# Mutating a minibinder against a DUF2442 domain-containing protein

The target was a DUF2442 domain-containing protein from Hyphomicrobiales.

Target sequence: MTVLQIEIEDTRPVAAHCDSQHLHVTLADGRSLSAPLWWYPRLAKANEAARASIEFQPMGLHWPDIDEDISIASILRGQKAPGAIEPGQAA

Starting minibinder: GIIEIPLEEFFKLFPAITEEEFKAVARVILENPNYEHSTLTKVEIKGIKVYYENYDDGNTYEVYIRKDGEEVLLRFTREQLEEILQ

Computed backbone of the complex, before any changes:
Amino acid sequence: MTVLQIEIEDTRPVAAHCDSQHLHVTLADGRSLSAPLWWYPRLAKANEAARASIEFQPMGLHWPDIDEDISIASILRGQKAPGAIEPGQAA
Amino acid sequence: GIIEIPLEEFFKLFPAITEEEFKAVARVILENPNYEHSTLTKVEIKGIKVYYENYDDGNTYEVYIRKDGEEVLLRFTREQLEEILQ
């Protein structure tokens, strides 16, 4: 018998911003998420204007100026973007 | 949170999406995996707006489906998607 897995929480992003160290996201169900910017090298290297230019999508966030997509599910599971390097680690 | 429902109950809850249309979505997703991290694939199939991503080397999919004001966020394994097409 085939079963489907349905997300019942309203995880659509409704607000987001970056500060110097974190990406902050507010979900439609009222939760607030925070992820370190170093998880997302494109976002961390972008200028302030590019980081502030955000398009909200049903499953995540899109930054058109740097062509970055971050899904809400990826934030919730702790997934880092390729090339993420924790600050303070030697090269 | 995630709940599980039988496939036949899904069509009762989301009547805007027919079984034929749902299988068409599943087929496209299986035939067009996107293995790039943090990349959402956006596609429209028979008037259904679909956003999806896959991870774990294509073993897990997150799929958002919207038609006629009805919307749902689903999580599939590859095996479950293949079962849907049988």
């Amino acid at each position: 018998m085939t079963v489907l897995q349905i997300e019942i929480e309203d995880t659509r992003p409704v607000a987001a911003h970056c500060d110097s160290q974190h990406l902050h996201v507010t979900l439609a169900d009222g939760r607030s998420l925070s992820a370190p910017l170093w998880w997302y090298p494109r976002l961390a290297k972008a200028n302030e204007a590019a980081r502030a230019s955000i398009e909200f999508q049903p499953m995540g966030l899109h930054w058109p100026d740097i062509d970055e997509d971050i899904s809400i599910a990826s934030i919730l599971r702790g997934q880092k973007a390729p090339g993420a390097i924790e600050p303070g680690q030697a090269a | 949170g995630i709940i599980e429902i039988p496939l036949e109950e899904f069509f009762k809850l989301f009547p805007a999406i027919t079984e034929e249309e749902f299988k068409a979505v599943a087929r496209v997703i299986l035939e067009n995996p996107n293995y790039e991290h943090s990349t959402l694939t956006k596609v429209e199939i028979k008037g259904i707006k679909v956003y999806y991503e896959n991870y774990d080397d294509g073993n897990t999919y997150e799929v958002y489906i919207r038609k006629d004001g009805e919307e749902v966020l689903l999580r599939f394994t590859r095996e479950q998607l293949e079962e849907i097409l049988q």

All structures and binding outcomes here came from computed models of the complex, and none was measured.

## L40W

In the starting design, the first parent, binder loop residue L40 rested against the target's M59. With tryptophan in its place, the design was predicted to bind far better, and it became the new parent.

W40 lay against target residues Q57, M59, G60, L61, D69 and S71 and hydrogen-bonded to Q57. Its binder neighbors engaged too: S38 and T39 formed hydrogen bonds to the target's D69, and S38 paired backbones with S71. The broad indole ring probably filled space that leucine could not and steadied the loop, outweighing some packing lost elsewhere.

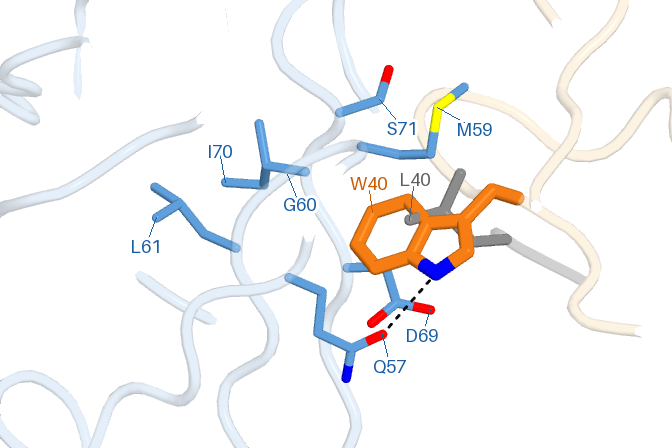
L40W near target Q57, M59, D69 and S71, with the old side chain in gray, the new one in orange and target residues in blue. Throughout, dashed lines are the polar contacts of just the one model drawn; the text follows the consensus of the predictions, so the two can differ.

## K42L

K42, on the binder's second strand, only grazed the target's Q57. Leucine came out level in the prediction, so the parent was kept. L42 made no consistent contact with the target, which suggests that the lysine had contributed little and that a hydrophobic replacement had nothing to grip.

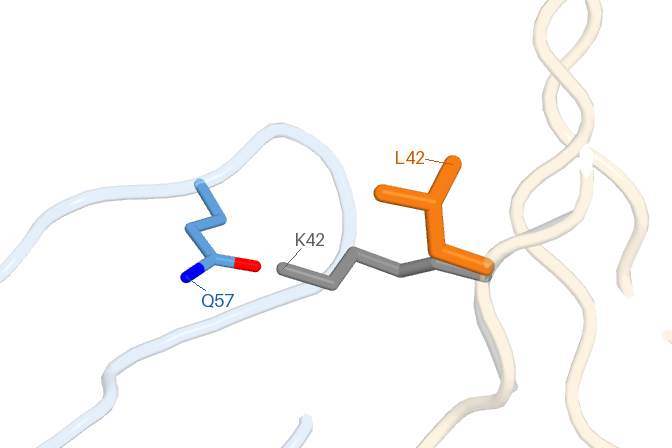
K42L beside the target's Q57.

## F14W

The binder's F14 sat in a loop, just brushing the target's I6. Enlarging it to tryptophan was predicted to be tolerated, without benefit, and the parent stood.

W14 reached the target's I8, while binder I3 and F10 settled against I6. However, binder F22 lost its contact with the target's L4, and hydrogen bonds from binder G1 and S38 disappeared. The gains and losses may have canceled.

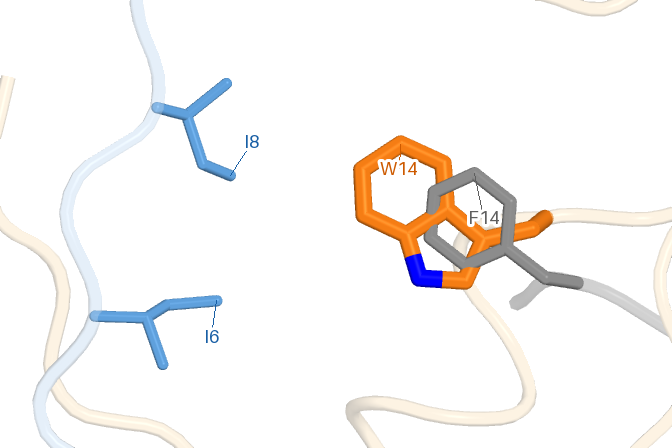
F14W with the target's I6 and I8.

## I84H

I84, in the binder's last helix, lightly touched the target's T2 and L4. The histidine design was predicted to bind worse and was dropped.

H84 did press against T2, so closer contact was not enough. A polar ring may be a poor substitute for isoleucine near the hydrophobic L4, or may fit less well into the binder's own helix packing.

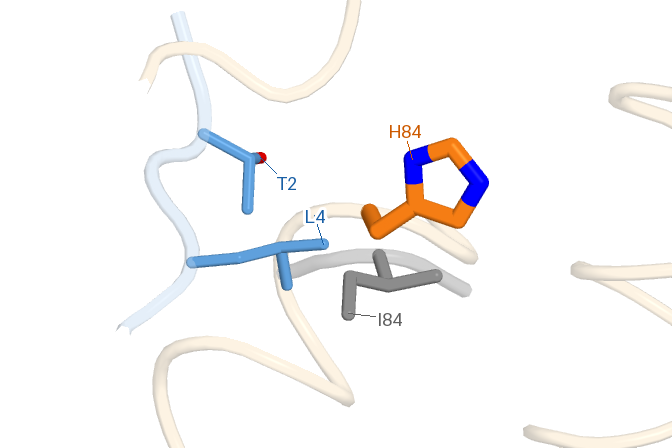
I84H near the target's T2 and L4.

## E83D

Next along that helix, E83 made only glancing contact with the target's T2. Shortening it to aspartate left predicted binding essentially unchanged, and the parent stayed. D83 skimmed T2 in much the same way and kept the negative charge, so side-chain length seemed to matter little here.

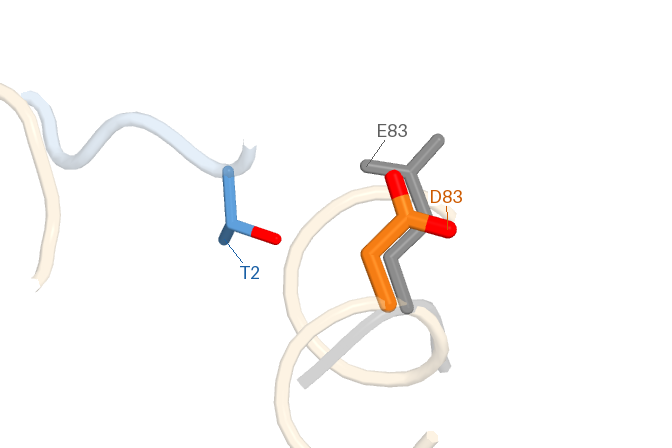
E83D beside the target's T2.

## H37F

Binder loop residue H37 hydrogen-bonded to the target's Q79 and leaned on Q79 and P82. Phenylalanine came out neither ahead nor behind in the prediction and was not kept.

F37 spread across the target's Y40, Q79, K80, A81 and P82, but its ring could not supply the hydrogen bond. Wider nonpolar contact apparently made up for the lost polar one, and no more.

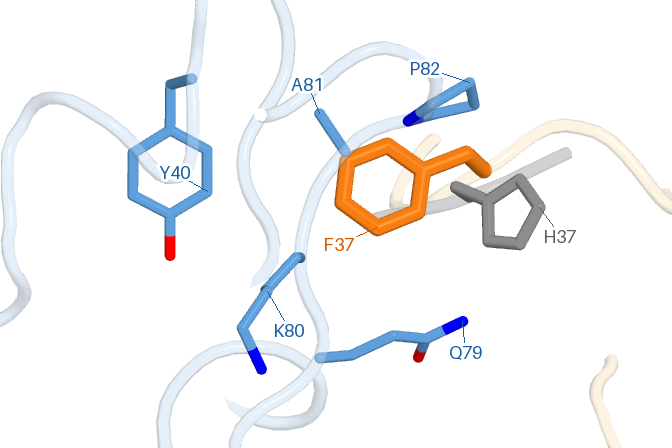
H37F among the target's Y40, Q79, K80, A81 and P82.

## E53D

From the binder's third strand, E53 formed a hydrogen bond to the target's S71 and a salt bridge with R77. Aspartate was predicted to weaken binding, and the parent was retained.

D53 lost both interactions and was left with a faint contact to the target's M59. Binder S38 also lost its hydrogen bonds to target D69 and S71. Aspartate has the same charge as glutamate but is one methylene shorter, which probably put its partners out of reach.

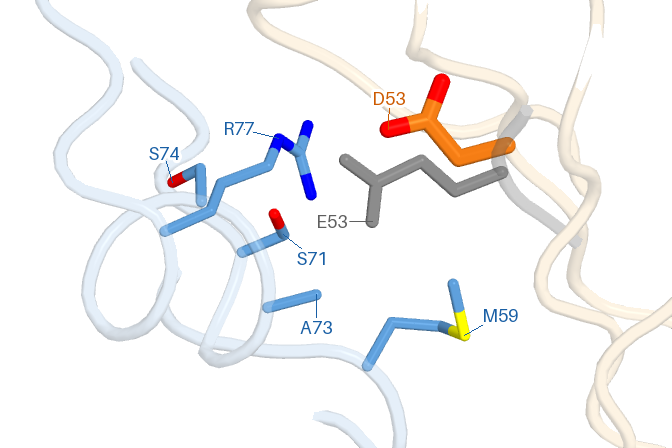
E53D with the target's M59, S71 and R77.

## I5E

I5, on the binder's first strand, paired its backbone with the target's L4 and laid its side chain against I6. The glutamate design came out behind in the prediction and was set aside.

E5 preserved both contacts, although binder G1 lost a hydrogen bond to the target's E7. The likely trouble was chemical: a carboxylate against a hydrophobic side chain gives up favorable contact with water and gets little in return.

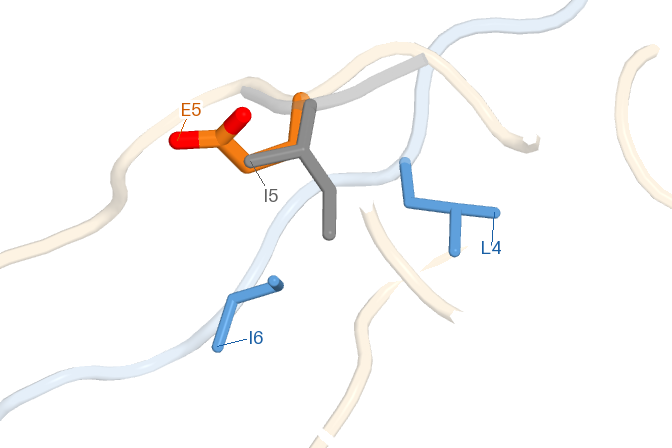
I5E against the target's L4 and I6.

## Y55D

Y55, in a binder loop, lay against the target's R77. An aspartate there was predicted to bind about as well, so the parent did not change.

Despite its complementary charge, D55 hardly reached R77 and formed no salt bridge. Binder D56 gained a hydrogen bond to the target's Q79, and binder E53 gained contact with M59, which may have offset the loss of the ring.

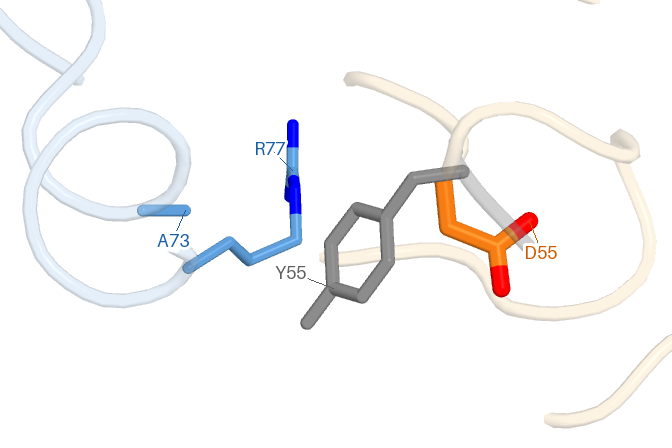
Y55D near the target's A73 and R77.

## Q80V

Q80, in the binder's last helix, hydrogen-bonded to the backbone of the target's V3. Valine was predicted to strengthen binding, and the design carrying L40W+Q80V took over as parent.

V80 gave up that bond and only brushed the target's T2, V3 and L4, while binder E4 and P6 gained packing against target V3 and M1, respectively. A compact nonpolar group may have let the target's N-terminal segment settle more comfortably, though valine's own contacts did not explain the gain.

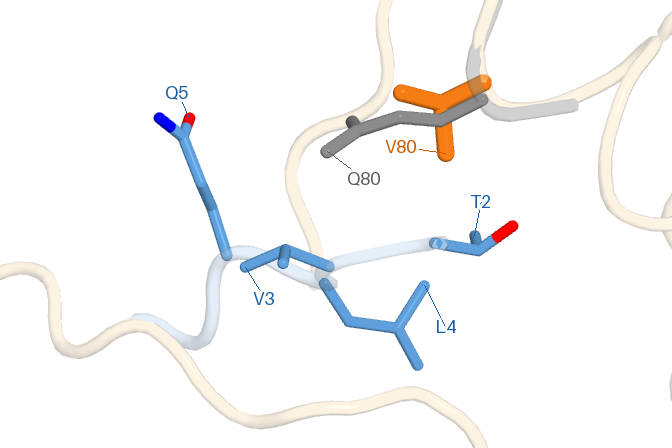
Q80V alongside target residues T2 through Q5.

## D56P

In this parent, binder loop residue D56 had no lasting contact with the target. Proline was predicted to be advantageous and joined L40W+Q80V in the new parent.

P56 nestled against the target's R77 and Q79, and neighboring binder Y55 gained contact with A73. Proline restricts the backbone and offers a small nonpolar ring, so it plausibly held the loop in a useful shape while adding packing of its own.

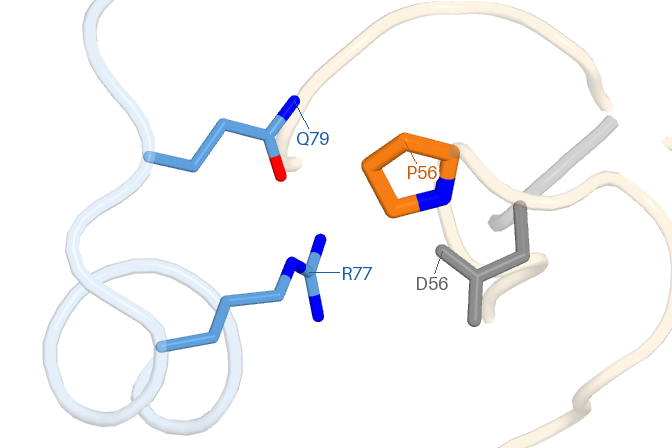
D56P with the target's R77 and Q79.

## L73A

L73, on the binder's fifth strand, met the target's E7 through both backbone hydrogen bonding and side-chain packing. Trimming it to alanine was predicted to be damaging, and the mutation was discarded.

The backbone pairing survived, but the packing vanished, and binder E62 now sat close to the like-charged E7. Leucine had probably both covered the nonpolar stem of the target's glutamate and helped keep the acids apart.

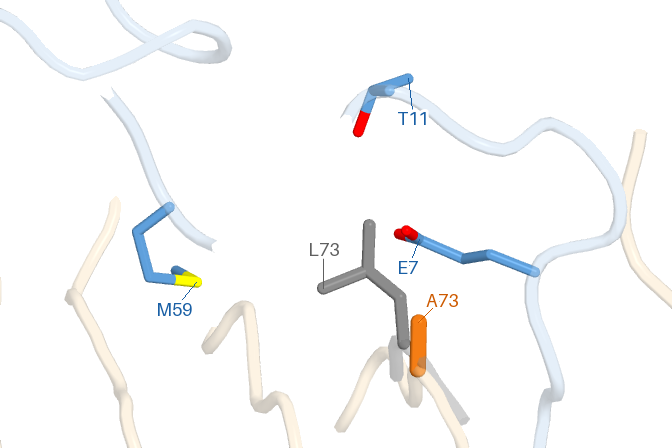
L73A near the target's E7, T11 and M59.

## I3V

The binder's I3 paired its backbone with the target's I6 and packed against I8. Valine made no real difference to predicted binding and was not adopted. It kept both interactions, as might be expected of another hydrophobic, beta-branched residue well suited to a strand.

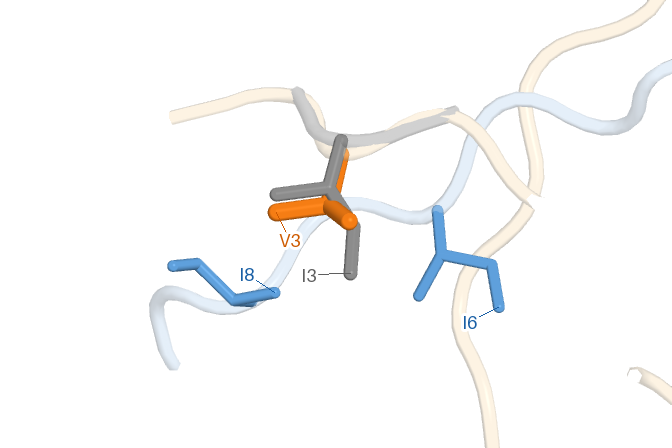
I3V against the target's I6 and I8.

## E71Q

E71, on the binder's fifth strand, formed a salt bridge with the target's R12 but also sat near the negatively charged D10. The glutamine design came out even in the prediction, leaving the parent in place.

Q71 made no persistent target contact, while binder Y64 picked up packing against R12. Neutralizing the side chain removed an attraction and a repulsion together, which may explain the draw.

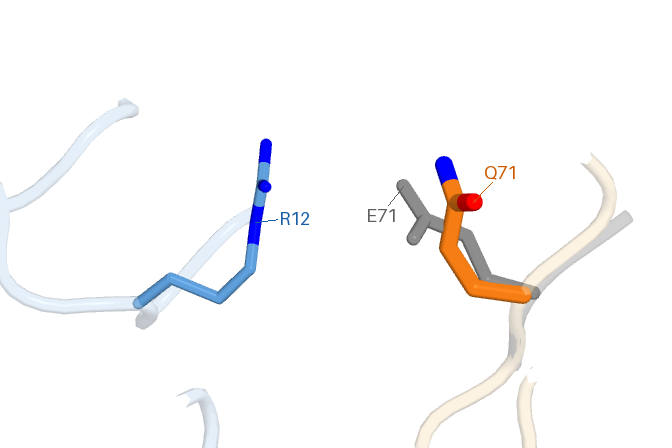
E71Q beside the target's R12.

## S38M

Binder loop residue S38 was hydrogen-bonded to the target's S71, backbone to backbone. Methionine was predicted to be tolerated but no better, and it was not carried forward.

M38 kept that pairing and extended over the target's Y40, I70, S74, Q79 and A81. The contacts did not reveal why so much added packing brought no gain, though immobilizing a flexible side chain has a cost.

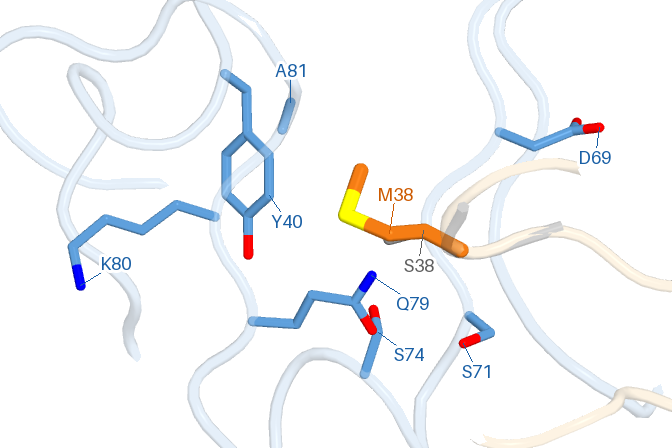
S38M among the target's Y40, S71, S74, Q79 and A81.

## Y51W

Y51, on the binder's third strand, covered the target's P58 and M59. With tryptophan, the design was predicted to bind much like the parent, which was kept.

W51 covered the same residues and reached no others. Elsewhere, binder E71 lost both its salt bridge to target R12 and its unfavorable approach to D10. Tyrosine seemed already large enough for this patch.

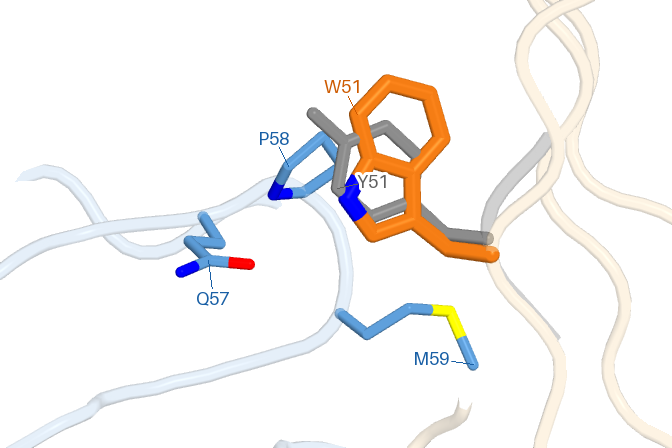
Y51W over the target's Q57, P58 and M59.

## E83H

In the current parent, the binder's E83 hydrogen-bonded to the target's T2. Histidine was predicted to weaken binding and was not retained.

H83 still made a hydrogen bond to T2 and even packed against it, but binder E4 and F76 lost their packing on target V3 and L4, respectively. Since aspartate had been tolerated earlier, the position may prefer an acid, or the ring may have nudged the target's N-terminal segment out of place.

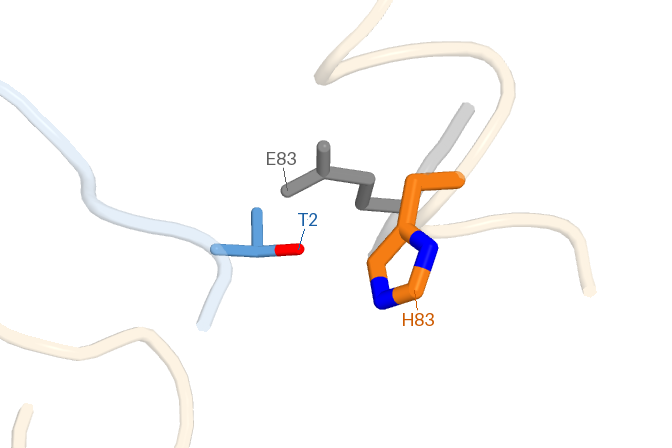
E83H beside the target's T2.

## E53D

The binder's E53 still hydrogen-bonded to the target's S71 and formed its salt bridge with R77 when aspartate was tried again, now with Q80V and D56P present. This design also came out behind in the prediction, and the parent stood.

D53 merely grazed target M59 and S71, with neither polar interaction intact, and binder Y55 lost contact with the target's A73. The same result in a different parent supported the idea that glutamate's reach mattered.

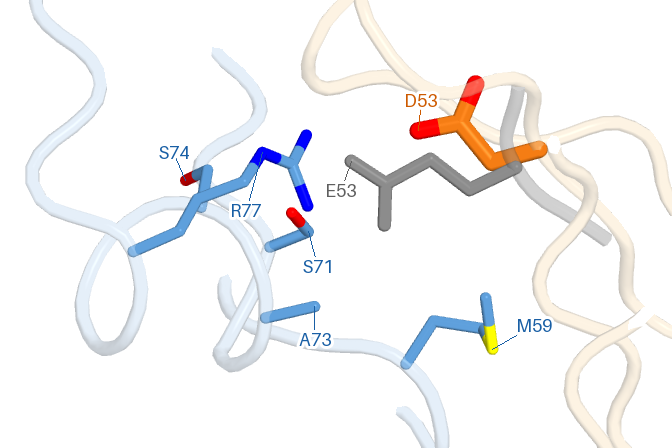
E53D near the target's M59, S71, A73 and R77.

## The resulting complex

The best design carried L40W+D56P+Q80V. It was predicted to bind far better than the starting minibinder, and its interface was modeled with confidence.

Final sequence: GIIEIPLEEFFKLFPAITEEEFKAVARVILENPNYEHSTWTKVEIKGIKVYYENYPDGNTYEVYIRKDGEEVLLRFTREVLEEILQ

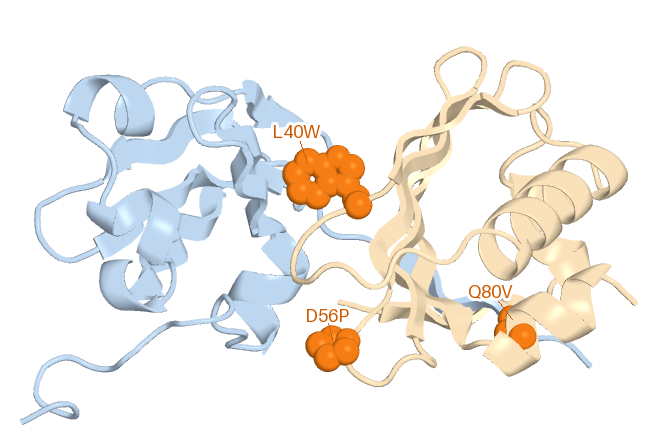
The whole final complex, with the target in pale blue, the binder in pale orange and the mutated side chains as orange spheres.

## What the predictions favored

The modeled interface rested on backbone pairing with the target's N-terminal segment, from T2 to I8, supplied by binder residues 1, 3, 5, 7, 73 and 75. Hydrophobic binder side chains, including I5, L7, F10, F22, V72, L74 and F76, surrounded the target's L4 and I6. The predictions favored keeping this region nonpolar, with a leucine-sized group at binder position 73 and a compact valine at 80.

On the neighboring surface, they favored tryptophan at binder position 40, the largest single gain, lying across the target's Q57, M59, D69 and S71. They also favored glutamate at binder position 53, long enough to reach target S71 and R77, and proline at 56 against target R77 and Q79.

The changes to avoid, by these predictions, were an acid at binder position 5, shorter side chains at 53 or 73, and histidine at 83 or 84. Binder positions 3, 14, 37, 38, 42, 51, 55 and 71 each accepted the substitution tried without a predicted gain, even where a larger side chain touched more of the target.